Reading a helical minibinder against an Immunity protein 30 domain, one substitution at a time

The target is an Immunity protein 30 domain-containing protein from Tumebacillus, and the binder is a 63-residue minibinder.

Target sequence: MGITTEELYLRDFEVAIESMMNLGEESLISDLCLGFDDSAEHDEIMFGLVHAIECLDRVFGQEVALRKLAVSLPTLFPHAKGWAVILNKRILNHAPSLIIYAEVVKNLDPDKKELITSLIREIRDEPSRKFETKGATFIAYM
Starting binder sequence: MDPALRKALLRFLRQLAEQAPYSDDPDDDDGPEGARRRIEELSDEQLETLLEIFLRIDRRARR

Computed backbone of the complex, before any changes:
């Protein structure tokens, strides 16, 4: 009896994990970003993608991973803008990441810099004011 | 979903959540316990959806 469909999925998944977490393919962060969708019914699925991207700091180093993320962020607009907001909020909530990310974004080409800076301004200005100080800190580096 | 596959996928998701950078901010919805709760709440249908997303990403990355 040959390999079942379920055995093929397990094998494929194990290969995918090894590739993502041990080899660090150049396009991996951009490919993960393409998986986001604001119309997904359950946030839990999208948080799997968020955590995968964040764990790639260990594979690429924090600065390189954040640069790859920043370069990929335009692909989330407009259909996954909500997840772009969540990714940026998590960066703002981690002070070492905020500092490195601000330096990365400061040095991006003008169109990407403006897109991300504009997004951070929206986060800073949210009615809750939860990100008012952290957003202002980021903007001061621009 | 195949039990071995389900176990492997959940183990991977838990490892990602454990290694994620969390802040001390009590308003961070995705702290370690929140992340674990979200993983525990995933249905088999949701796990299958997430599996297909990861497999699609891997196929795309290898083209």
């Amino acid at each position: 009896m040959g390999i079942t469909t379920e055995e093929l999925y397990l094998r494929d998944f194990e290969v995918a994990i090894e590739s993502m977490m041990n080899l660090g393919e150049e396009s991996l962060i951009s490919d993960l970003c393409l998986g986001f969708d604001d119309s997904a019914e359950h946030d839990e699925i999208m948080f799997g993608l968020v955590h995968a991207i964040e764990c790639l700091d260990r594979v690429f180093g924090q600065e390189v991973a954040l640069r790859k993320l920043a370069v990929s962020l335009p692909t989330l607009f407009p259909h996954a803008k909500g997840w772009a907001v969540i990714l940026n909020k998590r960066i703002l909530n981690h002070a070492p990441s905020l500092i490195i990310y601000a330096e990365v974004v400061k040095n991006l080409d003008p169109d990407k810099k403006e897109l991300i800076t504009s997004l951070i301004r929206e986060i800073r200005d949210e009615p809750s004011r939860k990100f008012e100080t952290k957003g202002a800190t980021f903007i001061a580096y621009m | 979903m195949d039990p071995a596959l389900r176990k492997a996928l959940l183990r991977f998701l838990r490892q990602l959540a454990e290694q994620a950078p969390y802040s001390d901010d009590p308003d961070d919805d995705d702290g370690p316990e929140g992340a674990r709760r979200r993983i525990e709440e995933l249905s088999d249908e949701q796990l299958e959806t997430l599996l297909e997303i990861f497999l699609r990403i891997d196929r795309r990355a290898r083209r």

The site is mostly helical. One stretch of the target offers Y9, L10, F13, I17 and M20, a greasy strip with acidic E6 and D12 close by. Next to it lie L32, I45 and L49, then A52 and C55. Toward one edge the surface turns polar and charged, with E54, D57, R58, K89, R90, N93 and H94. The starting binder lays helix 1 and helix 3 over the greasy strip, while the loop after helix 1 reaches the charged edge.

Everything below, shapes and outcomes alike, is computed from predicted structures and their modelled interfaces, not measured at the bench. Each round is compared with the best design so far, which we call the reference.

The first round makes three substitutions, D2E + L5F + L55N. In the binder, D2 sits in the opening loop against the target's E6, a like charge. L5, on helix 1, rests on Y9, L10 and F13, and L55, on helix 3, covers D12 and F13. I'd call D2E + L5F + L55N a clear loser for binding the target, as predicted, and the reference stays. The model no longer settles on a trustworthy placement, so there are no new contacts to read. A polar N55 beside F13 may be part of the trouble, but the three changes cannot be separated.

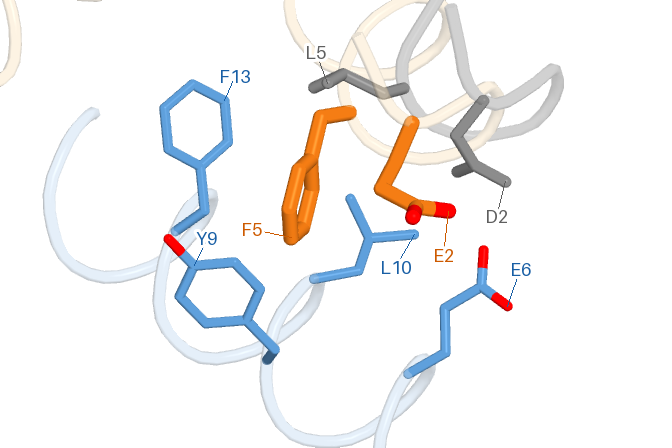
Close-up of L5F and D2E, with the old side chains gray, the new ones orange and target residues E6, Y9, L10 and F13 blue. Throughout, dashed lines are the polar contacts of just the one model drawn; only those that persist from model to model count as bonds in the text.

Next comes Y22R, in the loop after helix 1. The binder's Y22 only grazes H51, R90 and H94. The likely effect of Y22R is that predicted binding gets stronger, and the new design becomes the reference. R22 now lies against E54, R90, I91 and H94, forms salt bridges with E54 and D57, and hydrogen-bonds to S97, while its backbone bonds to R90. The probable reason is charge: a positive side chain meets two target acids.

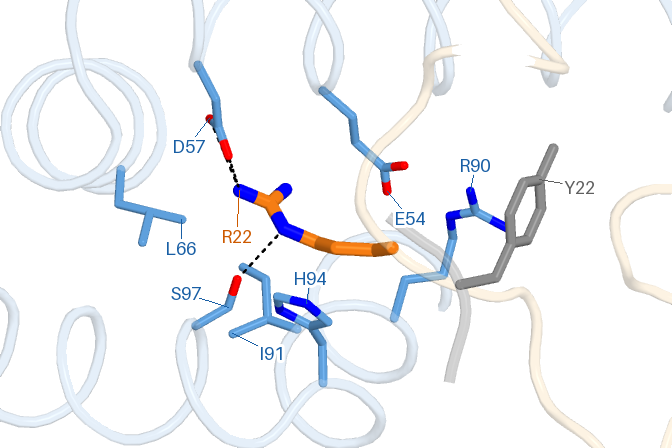
Close-up of Y22R with target residues E54, D57, L66, R90, I91, H94 and S97.

Now consider Q15F + Q19N + Q46A. Q15 has no steady contact, Q19 hydrogen-bonds to R58, and Q46, on helix 3, touches H42 and I45. Status of Q15F + Q19N + Q46A: predicted affinity improved over the reference, so all three are carried forward. F15 merely skims M21 and R58, N19 reaches R58 through its backbone, and A46 keeps H42 but not I45. Several contacts elsewhere fade, including those of L5 and A8 with F13. The contacts therefore don't explain the gain, and no single substitution can claim it.

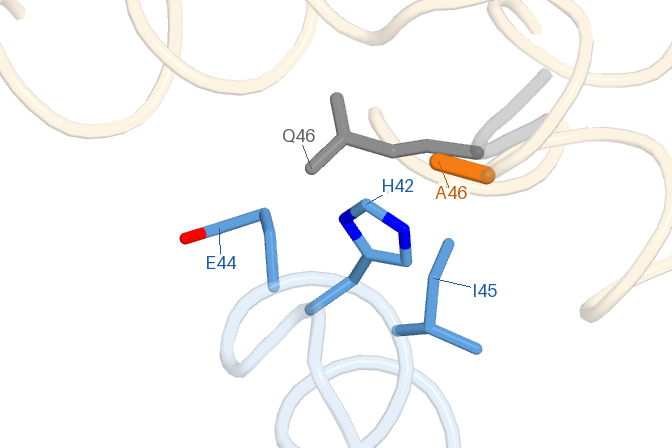
Close-up of Q46A with target residues H42, E44 and I45.

The following round pairs L13E + A61S. L13, on helix 1, lightly meets I45 and G48, while A61, near the end of helix 3, rests on E25. Here's the takeaway for L13E + A61S: predicted binding deteriorates badly, and the reference stands. Again the model finds no dependable placement. A charged E13 near nonpolar I45 is a plausible cause, though A61S changed alongside it.

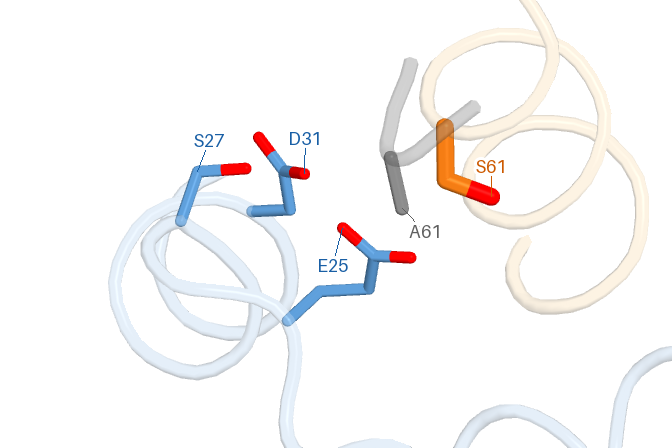
Close-up of A61S with target residues E25, S27 and D31.

Return to the opening loop with D2Q + N19Q. D2 touches E6 and gives it a backbone hydrogen bond, despite the like charge; N19 uses its backbone to bond with R58. D2Q + N19Q in the binder, when compared with the reference, produces much looser predicted binding, and neither is kept. Q2 still touches E6 but loses the backbone bond, and Q19 bonds to R58 without using its backbone. Farther off, R22 loses its salt bridge with E54. Removing the like charge at position 2 brings no visible rescue; the lost polar contacts may explain the decline, but the pair stays unresolved.

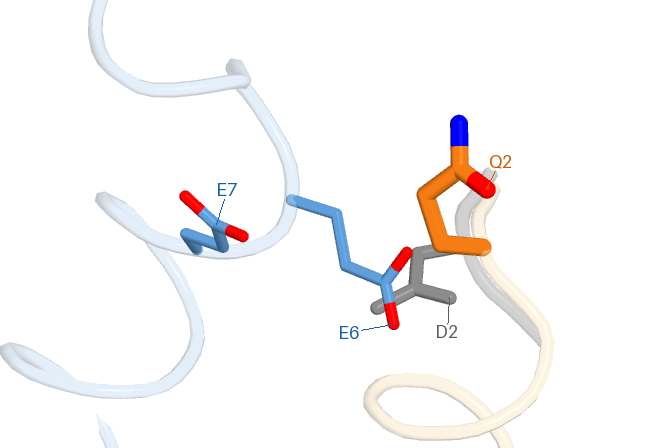
Close-up of D2Q with target residues E6 and E7.

The next pair is D24Q + A46E. D24, in the loop, gives N93 a backbone hydrogen bond, and A46 rests on H42. I'd call D24Q + A46E a loser for binding the target in this prediction, by a plain margin, and the reference is unchanged. Q24 turns to R90 and drops the bond to N93. E46 hydrogen-bonds to H42 and also touches I45, so it gains contacts without gaining predicted affinity. A charge beside nonpolar I45 may cost more than it returns, though D24Q may share the blame.

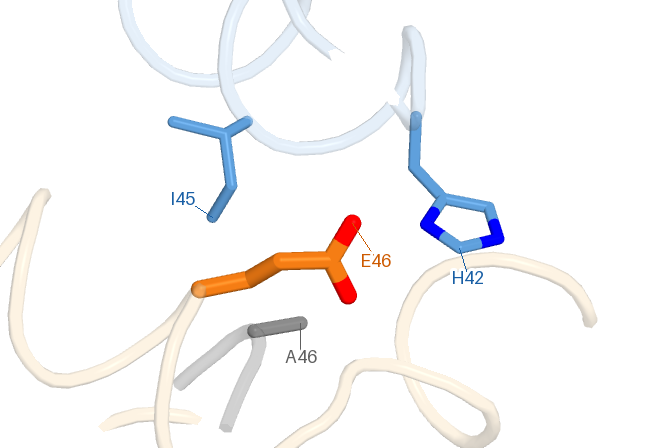
Close-up of A46E with target residues H42 and I45.

Position 22 comes back in R22T + I53L. R22 holds the salt bridges with E54 and D57 described earlier, and I53, on helix 3, lightly touches G35, I45, M46 and L49. The likely effect of R22T + I53L is that predicted binding gets far weaker, so the reference holds. No reliable placement emerges. Threonine is short and uncharged and cannot replace those salt bridges, which is a reasonable explanation, although I53L was not tested apart.

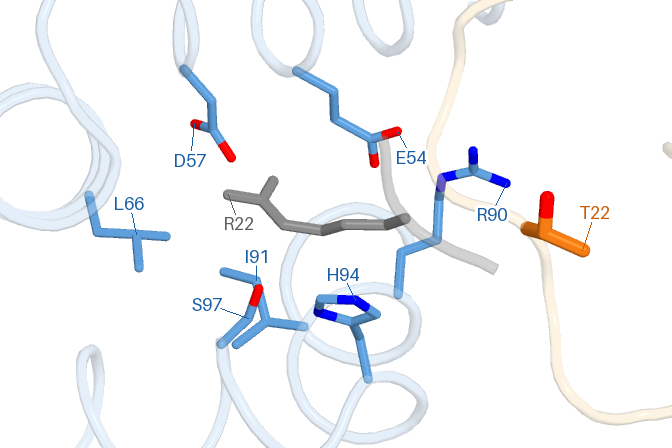
Close-up of R22T, with the variant laid onto the earlier design's pose and target residues E54, D57, L66, R90, I91, H94 and S97 shown.

A gentler version is R22K + F54M. The binder's F54, on helix 3, sits against M20, L32 and L49. Status of R22K + F54M: predicted affinity diminished versus the reference, which remains in place. K22 keeps the positive charge yet only skims H94, losing both salt bridges. M54 touches F13 and M20 but leaves L32 and L49. Positive charge alone seems insufficient at position 22, with the caution that F54M came along.

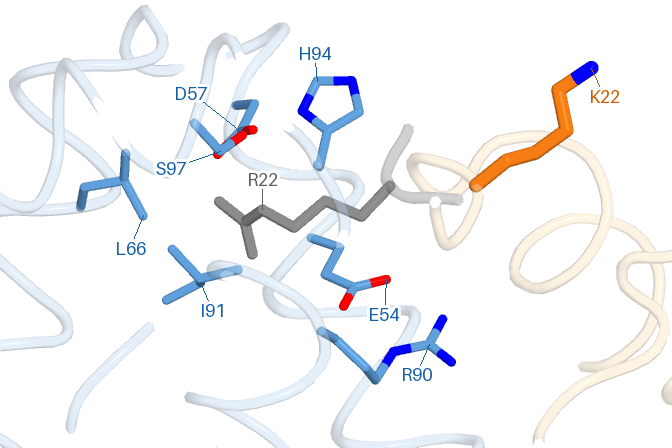
Close-up of R22K with target residues E54, D57, L66, R90, I91, H94 and S97.

Then comes R22D + F54M + I57D. The binder's I57, on helix 3, covers the target's D31 and L32. Here's the takeaway for R22D + F54M + I57D: predicted binding deteriorates sharply, and nothing is carried forward. The placement is not trustworthy. Both new aspartates would bring negative charge toward target acids, E54 and D57 at one end and D31 at the other, so repulsion is a likely contributor.

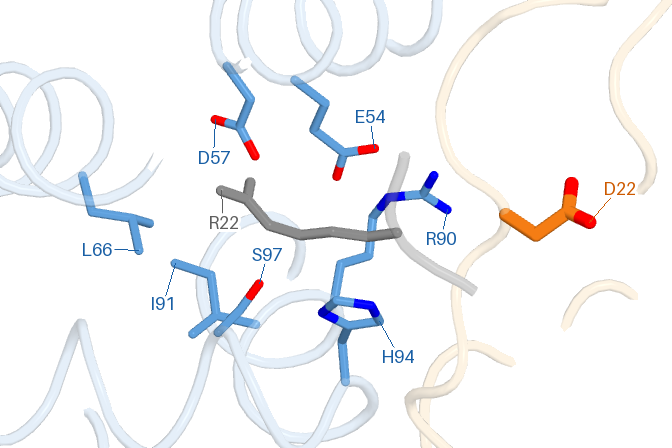
Close-up of R22D, with the variant laid onto the earlier design's pose and target residues E54, D57, L66, R90, I91, H94 and S97 shown.

Now try K7R + D24T. K7, on helix 1, has no steady target contact, and D24 still offers only its backbone bond to N93. K7R + D24T in the binder, when compared with the reference, produces far tighter predicted binding, and the pair becomes part of the new reference. R7 remains without a steady contact. T24 rests on K89 and R90 and hydrogen-bonds to R90, while neighboring S23 gains a backbone bond to N93. The small polar T24 is the more visible candidate for the gain, but the two substitutions were never separated.

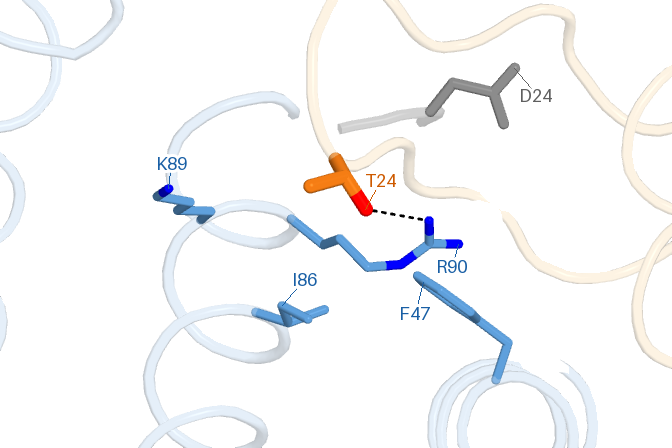
Close-up of D24T, with the old binder laid onto the new pose and target residues F47, I86, K89 and R90 shown.

The next round is L9F + S23N + D58F. L9, on helix 1, rests on F13; S23 makes a backbone hydrogen bond and a further one to N93; D58, on helix 3, touches A16. I'd call L9F + S23N + D58F a loser for binding the target, predicted to be far worse than the reference, which is kept. F9 still meets F13, and F58 adds M20 to A16. N23, however, trades N93 for R90, and T24 loses K89. The lost polar contacts may matter, but this round cannot say which substitution does the harm.

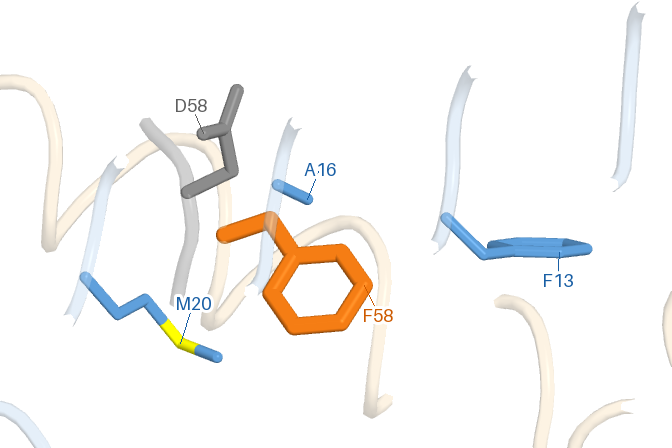
Close-up of D58F with target residues F13, A16 and M20.

L9F is then made alone, from the same reference, with L9 again resting on F13. The likely effect of L9F is that predicted binding gets much weaker, so leucine stays. F9 keeps F13, yet the backbone bonds from D2 to E6 and from N19 to R58 disappear, as does one of S23's bonds to N93. The larger ring probably fits less well here. By itself, this one substitution is enough for a large predicted loss.

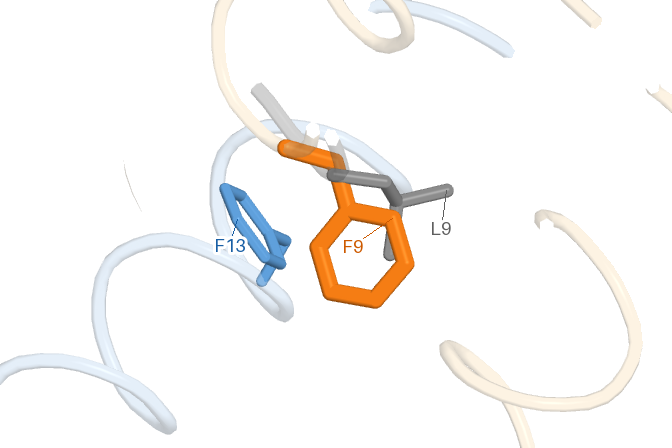
Close-up of L9F with target residue F13.

S23A is also made alone. S23 holds N93 with its two hydrogen bonds. Status of S23A: predicted affinity retained from the reference, and serine stays since nothing is gained. A23 keeps the backbone bond, and T24 adds a backbone bond to the same N93. The serine's polar side chain seems dispensable while the backbone can still do this work.

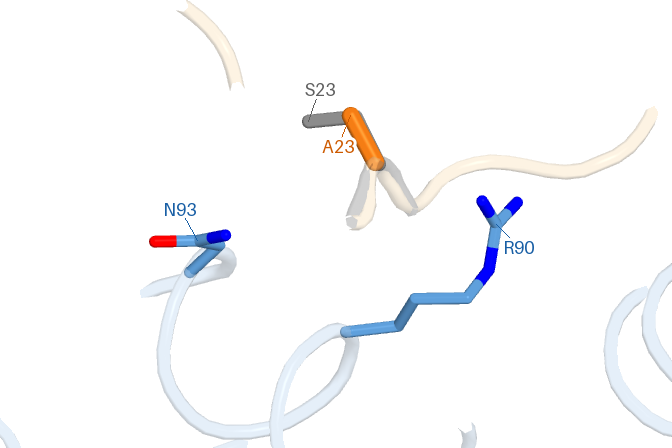
Close-up of S23A with target residues R90 and N93.

A46N tests helix 3 by itself. A46 now touches both H42 and I45. Here's the takeaway for A46N: predicted binding deteriorates, plainly rather than drastically, and alanine stays. N46 touches the same two residues, and F54 loses L32. The contacts at position 46 don't account for the drop; a polar side chain beside I45 may carry a cost that they don't show.

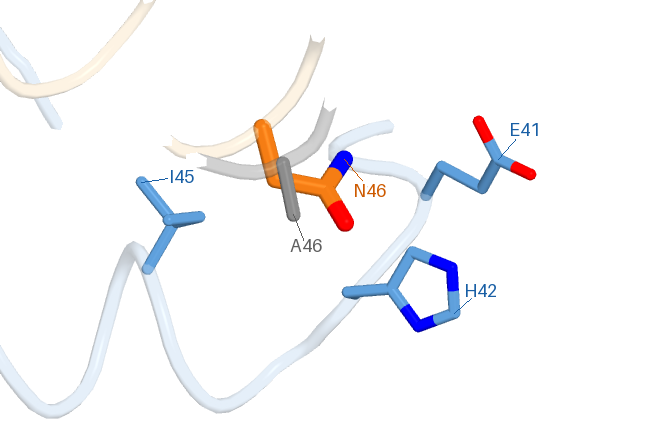
Close-up of A46N with target residues E41, H42 and I45.

Consider L16Q + P21N + I53V. L16, on helix 1, covers H51, A52 and C55; P21 rests on E54; I53 now rests on L49. L16Q + P21N + I53V in the binder, when compared with the reference, produces much looser predicted binding, and the reference stays. Q16 touches the same three residues, and N21's side chain hydrogen-bonds to E54's backbone and to R58. But the whole binder shifts, D2 leaves E6, and F12 leaves F13. Polar Q16 against A52 and C55 is one plausible cause among three changes.

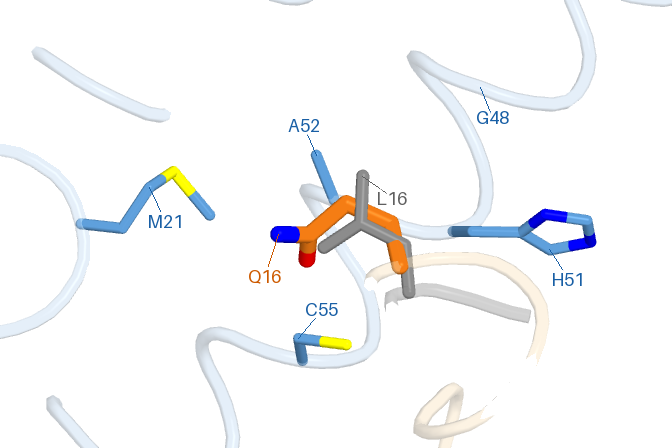
Close-up of L16Q with target residues M21, G48, H51, A52 and C55.

The next set is L42M + L50A + R62L. L42 rests on E44, L50 on I45, and R62 only grazes V15. I'd call L42M + L50A + R62L neutral for binding the target, as predicted, and the reference is not replaced. M42 and A50 keep their partners, and L62 skims S19 and E25. Contacts shift elsewhere: R38 and I39 leave E44, while A8 and L55 reach F13. Nonpolar replacements seem tolerated here, at least as a set.

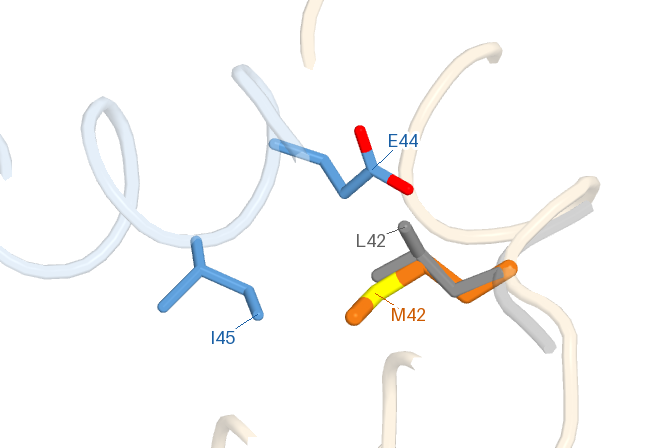
Close-up of L42M with target residues E44 and I45.

The last round is L5K + L51V + L55F. L5 touches Y9 and L10, L51 covers Y9 and F13, and L55 meets Y9 and D12. The likely effect of L5K + L51V + L55F is that predicted binding gets far weaker, so the reference stands. K5 loses L10, while V51 and F55 have no steady contact at all. The charge on K5 and the shorter V51 both plausibly weaken the greasy contact, without either being isolated.

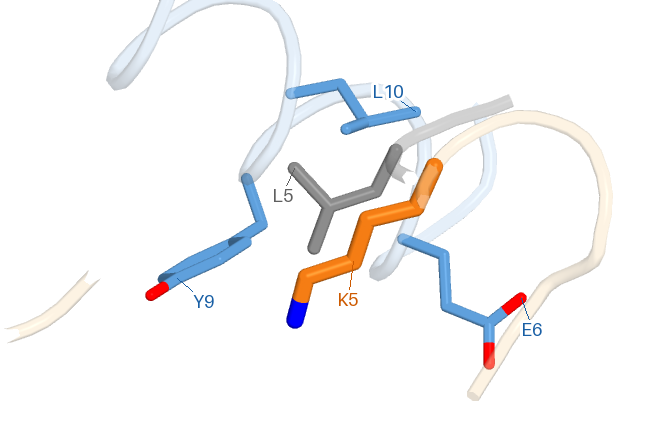
Close-up of L5K with target residues E6, Y9 and L10.

The overall best is therefore the design from the K7R + D24T round. It carries K7R, Q15F, Q19N, Y22R, D24T and A46 in place of Q46, and is predicted to bind far better than the start.

Final binder sequence: MDPALRRALLRFLRFLAENAPRSTDPDDDDGPEGARRRIEELSDEALETLLEIFLRIDRRARR

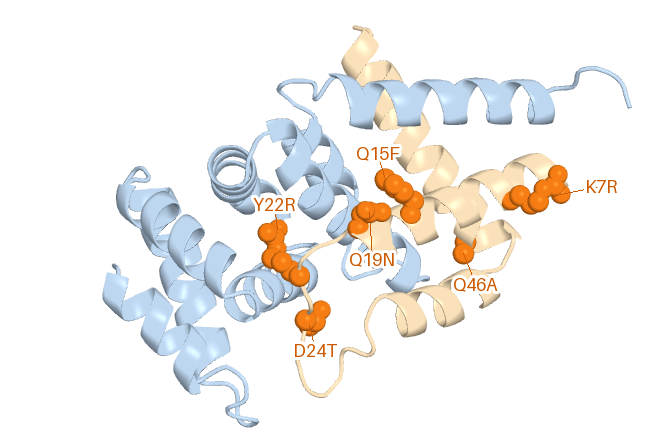
The whole final complex, with the target pale blue, the binder pale orange and the side chains that differ from the start shown as orange spheres.

What does this target want from a binder? The predictions favor a greasy core on helices 1 and 3. Binder positions 5, 9, 51 and 55 do best as leucines over Y9, L10, F13 and D12. The firmest lesson is at position 9, where phenylalanine alone costs a great deal; at 5, 51 and 55 the evidence comes from combined substitutions. L16 over A52 and C55, and F54 over M20, L32 and L49, also look worth keeping, with the same caution.

At the charged edge, position 22 favors arginine, which answers E54 and D57 together. Tyrosine does less well, and threonine, lysine and aspartate all fall short, though those three were tried with other changes. Position 24 favors a small polar threonine near K89 and R90, with credit shared with K7R. At 23, a backbone bond to N93 seems to matter more than the side chain.

Position 46 favors small, nonpolar alanine beside H42 and I45: asparagine alone is worse, and glutamate is worse in company. At position 2, keep aspartate despite its like charge with E6, since neither glutamate nor glutamine helped in the combinations tried. Above all, the predictions advise against putting charge into the greasy core, adding acids opposite E54, D57 or D31, or trusting a new contact to mean a better design.